Q: The target is the sensor histidine kinase TmoS from Planctomycetia.

Target sequence: MSAIDLPMIKLPAPAPKSRRAKHEVLWVDDDPNLTAAYARRLLRRSFHVTPASDGMQGYWLTLMNRPDVIVTDLRMPRWEGQDLLECLQENQATAGIPTIVLSGYANQAKGYGLAAKNVVAVLQKPVDFKVLEAVLRRCVS

Starting nanobody sequence: QVQLVESGGGLVQAGGSLRLSCAASGSDLSEYTVGWYRQAPGKQRELVAAINSLDNTLYADSVKGRFTLSRDNAKNTVYLQMNSLKPEDTAVYYCNVPDVYNYWGQGTQVTVSS

A: Every structure and outcome here is a computer prediction, and none has been measured in a laboratory.

Q: With residues numbered sequentially along each chain, what does Y101R do to the nanobody?

A: Predicted affinity falls sharply. Y101, in CDR3, rests against A36 on a target helix, and with arginine there the model cannot place the nanobody reliably. A flexible, charged chain may be a poor replacement for a flat ring over alanine's methyl group, especially with the target's R40 nearby.

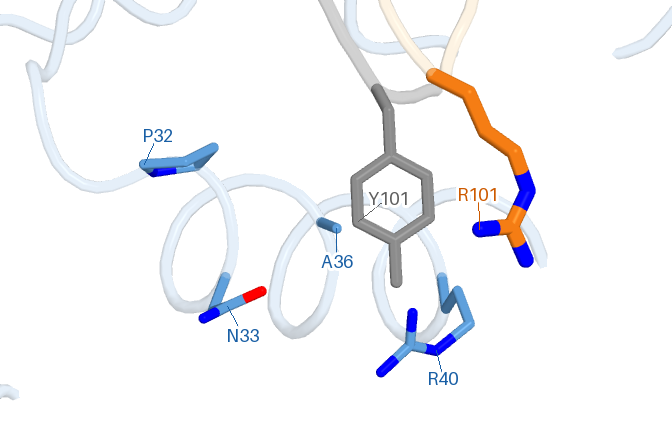
Y101R near target P32, N33, A36 and R40, with the old side chain gray, the new one orange and the target's residues blue. Throughout, dashed lines are the polar contacts of just the one model drawn; some don't hold up in repeat predictions, and the text doesn't count them.

Q: What about Y101N?

A: It is predicted to diminish binding. Where tyrosine meets target A36, asparagine makes no consistent contact, and the nanobody's P98 also loses touch with target P51. The small amide is probably too short and polar to stand in for the ring.

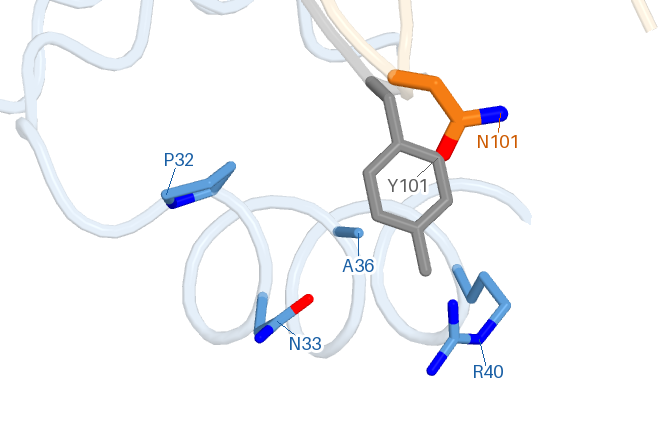
Y101N beside target A36 and R40.

Q: How does N52T fare in CDR2?

A: It scores far below the running best, still the starting design. N52 lies against target M64 and hydrogen-bonds to its backbone, while the threonine variant has no dependable placement. Threonine is polar too, but it is shorter and branched, so its hydroxyl may not reach that backbone.

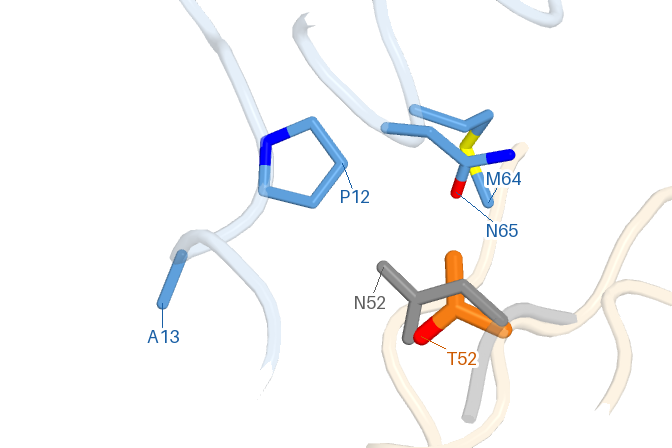
An overlay of N52T near target M64 and N65.

Q: What happens with L58G?

A: Predicted affinity decreases steeply. L58, in CDR2, makes a hydrophobic contact with target M64, and with glycine the complex becomes uncertain. Removing the side chain presumably leaves the methionine uncovered and may loosen the nanobody's backbone.

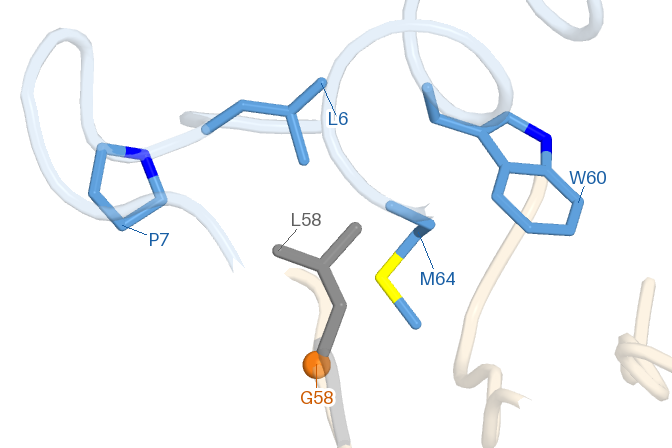
An overlay of L58G near target W60 and M64.

Q: And T33L, in CDR1?

A: This variant is predicted to diminish binding greatly. T33 touches target W60 and L61 and hydrogen-bonds to target N65. Leucine gives no trustworthy arrangement to compare, so the cause is unclear. It suits those hydrophobic neighbors chemically, but it has no polar group and its forked shape may fit badly.

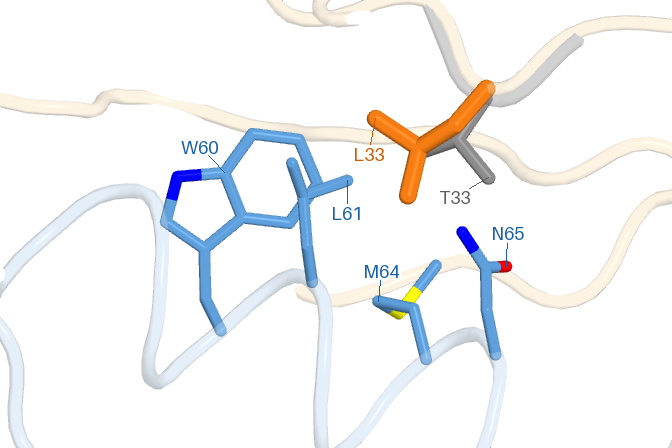
An overlay of T33L among target W60, L61, M64 and N65.

Q: What does L58D do?

A: Predicted affinity falls a long way, and the model again fails to settle on a complex. Aspartate puts a charge where leucine meets target M64, and burying a carboxylate against methionine is usually costly. Together with the glycine result, this suggests the position needs a nonpolar side chain.

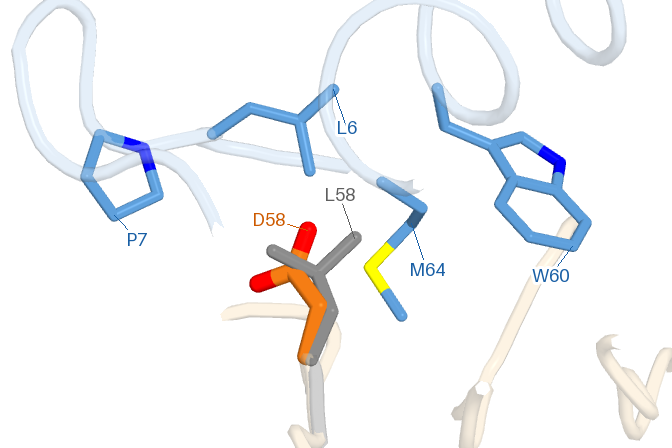
An overlay of L58D near target W60 and M64.

Q: How does Y101L compare?

A: It scores far below the running best. Tyrosine's contact with target A36 gives way to an uncertain docking, even though leucine is hydrophobic. Since arginine and asparagine also lose out, the ring's breadth or its hydroxyl probably matters. The starting design remains the running best.

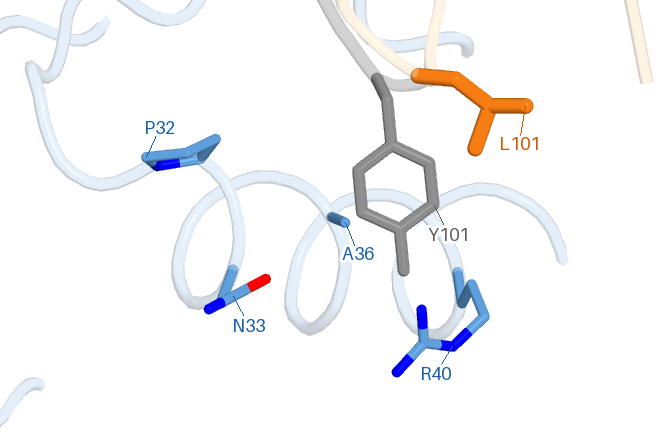
Y101L beside target A36 and R40.

Q: What comes of T33Y?

A: It is predicted to boost binding. Threonine's contact with target W60 and hydrogen bond to N65 disappear, while tyrosine keeps L61 and reaches M64. Elsewhere, the nanobody's L47 gains target M56, its L58 gains target W60, and its D99 hydrogen-bonds to target H48. In exchange, its Y37 loses both its hydrogen bond and its packing with W60, and its V100 leaves target A36.

The N65 bond is evidently dispensable. A flat ring may cover this hydrophobic patch better than threonine or leucine, though the wider rearrangement could contribute. T33Y is carried forward as the running best.

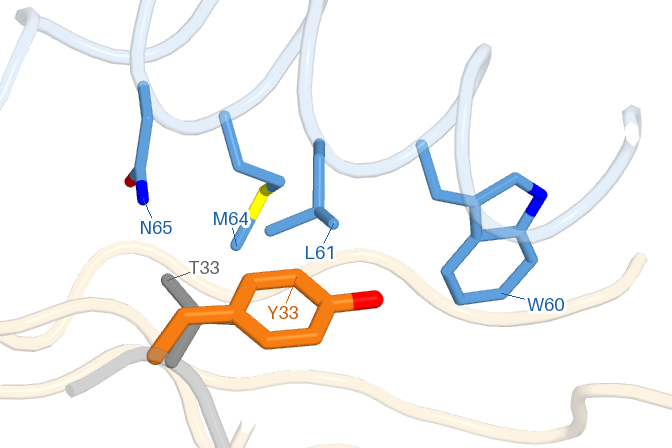
T33Y among target W60, L61, M64 and N65.

Q: On that background, what does A50Y do?

A: Predicted affinity decreases sharply. A50, in CDR2, sits against target W60, whereas tyrosine lies against L61 and M64. The nanobody's Y33 picks up target A15 and N65, and its N52 also meets A15. However, N52 loses its hydrogen bond to the M64 backbone, and the nanobody's L47 and P98 lose target M56 and P51, respectively. The ring seems too bulky for the space beside W60, and the new contacts apparently do not repay the disruption.

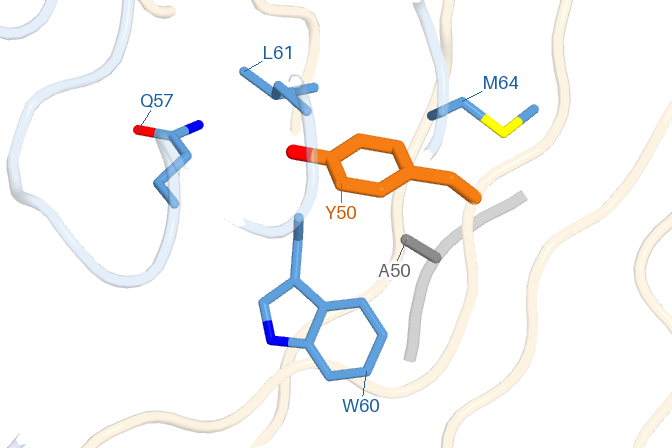
A50Y among target Q57, W60, L61 and M64.

Q: What about L58F?

A: The variant scores far below the running best. L58 now touches both target W60 and M64, but phenylalanine leaves the nanobody without a reliable position. With glycine and aspartate also disfavored, the site appears to need leucine's size and shape as well as its hydrophobicity.

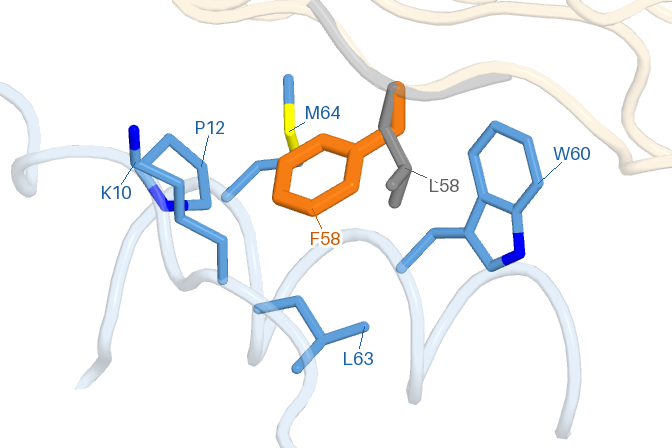
An overlay of L58F near target W60, L63 and M64.

Q: What is the effect of P98Y in CDR3?

A: It is predicted to diminish binding severely. P98 nestles against target T50, P51 and L61, where a strand and a helix lie together. The tyrosine variant yields no convincing complex. Its large ring may crowd that spot, and the loop also loses proline's restraint on the backbone.

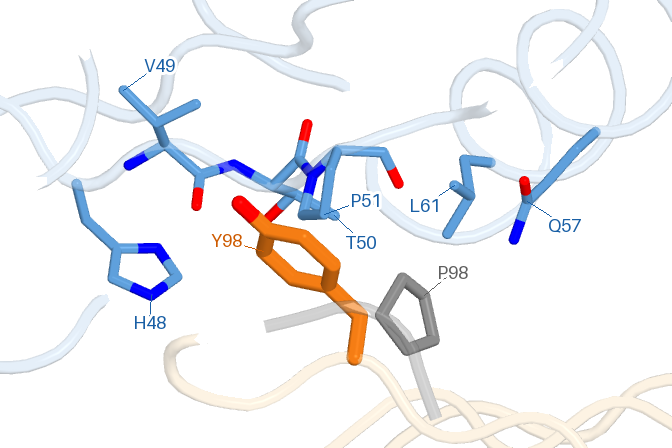
An overlay of P98Y near target T50, P51, Q57 and L61.

Q: And N56L, in CDR2?

A: Predicted affinity rises. In the running best, N56 only grazes target P12 and M64, while leucine settles against M64. In the nanobody's framework, Y37 gains hydrogen bonds to target D54 and Q57, and L47 gains contact with Q57, although CDR3's N102 loses its hydrogen bond to that glutamine. Replacing a loosely engaged amide with a nonpolar group plausibly covers the methionine better, and the framework bonds may help too. The running best now carries T33Y+N56L.

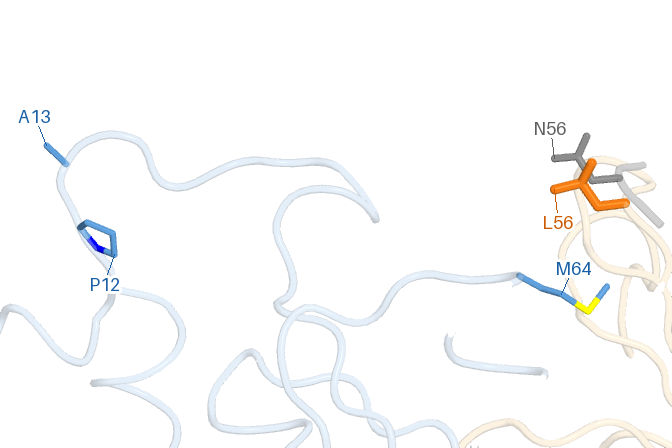
N56L near target P12, A13 and M64.

Q: How does Y59W turn out?

A: It scores below the running best. Tyrosine and tryptophan at this CDR2 position both merely brush target W60. The nanobody's D61 also moves away from the like-charged target E80, which should, if anything, help. The contacts do not explain the loss.

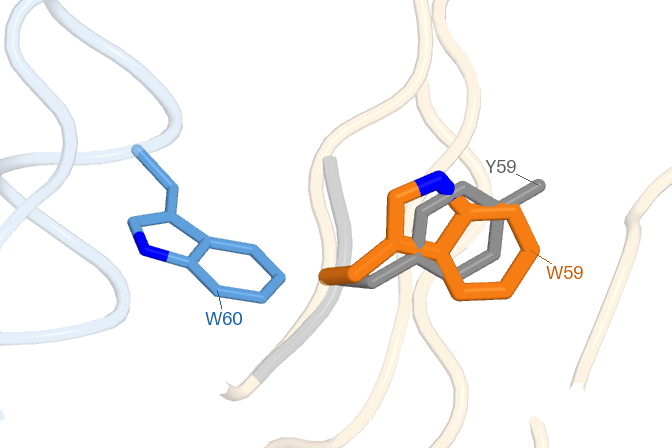
An overlay of Y59W near target W60.

Q: What does P98G do?

A: Predicted affinity falls steeply. Glycine has no side chain to take over proline's contacts with target T50, P51 and L61, and the model finds no secure docking. Both a larger and a smaller residue fare badly here, which suggests that proline's compact fit, its stiffening of CDR3, or both are needed.

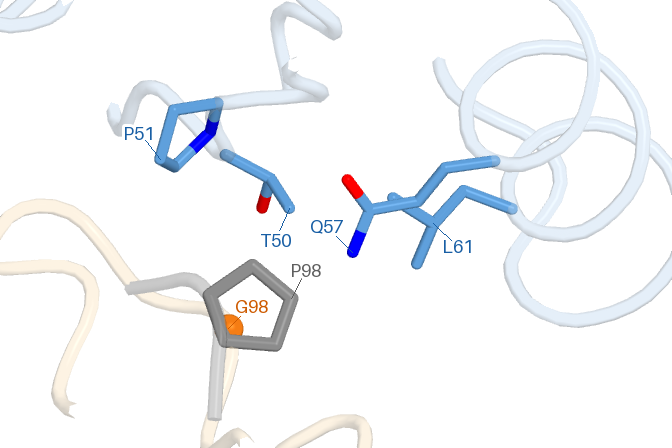
An overlay of P98G near target T50, P51, Q57 and L61.

Q: What follows from I51F?

A: A large decrease in predicted affinity. I51, in CDR2, has only a glancing contact with target M64, and the phenylalanine variant cannot be placed with confidence. So light a contact hardly explains the result. This position usually points into a nanobody's core, so a larger ring might disturb the neighboring A50 and N52.

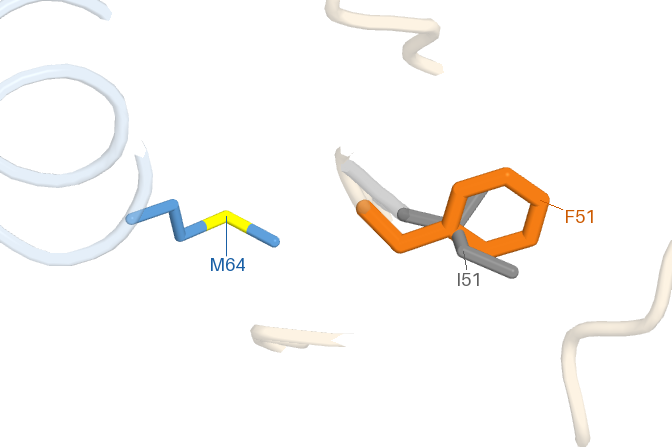
An overlay of I51F near target M64.

Q: And Y33V?

A: It scores far below the running best. Valine keeps tyrosine's contacts with target L61 and M64 and adds N65, but the nanobody shifts on the target. Its Y37 loses the hydrogen bonds to target D54 and Q57 and takes over target M56 from L47, while its N102 regains the bond to Q57. With threonine and leucine also less favored than tyrosine, the broad ring may be what holds the nanobody in its preferred orientation. The substitution is not kept.

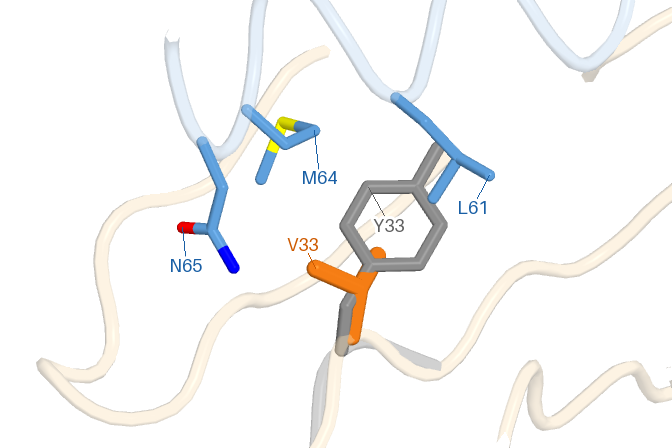
An overlay of Y33V near target L61, M64 and N65.

Q: Which design is best overall?

A: The one with T33Y+N56L, which has a confidently modelled interface and a predicted affinity far above that of the start.

Final sequence: QVQLVESGGGLVQAGGSLRLSCAASGSDLSEYYVGWYRQAPGKQRELVAAINSLDLTLYADSVKGRFTLSRDNAKNTVYLQMNSLKPEDTAVYYCNVPDVYNYWGQGTQVTVSS

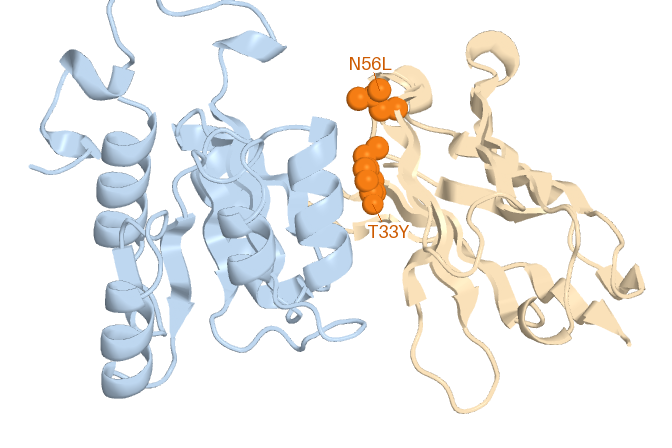
The whole final complex, with the target pale blue, the nanobody pale orange and the side chains that differ from the start as orange spheres.

Q: What does this target want from a binder?

A: The predictions favor close-fitting cover for the hydrophobic helix face formed by target W60, L61 and M64. On the nanobody, that means tyrosine at 33 over L61 and M64, leucines at 56 and 58 against M64, and a small alanine at 50 beside W60. Asparagine is preferred at 52, where it bonds to the M64 backbone. In CDR3, they favor proline at 98 against target T50, P51 and L61, and tyrosine at 101 against target A36 and R40.

Other modelled contacts surround these, though no substitution tests them directly. The nanobody's L47 lies against target M56, Q57 and W60. Hydrogen bonds link its Y37 to target D54 and Q57, its N96 to Q57, its D99 to target H48, and its V100 backbone to that of target V49.

The predictions argue against larger aromatic side chains at nanobody positions 50, 51, 58, 59 and 98, glycine at 58 or 98, aspartate at 58 and threonine at 52. They also disfavor the non-aromatic alternatives tried at 33 and 101. Hydrophobicity appears to pay only where the side chain's shape fits the site.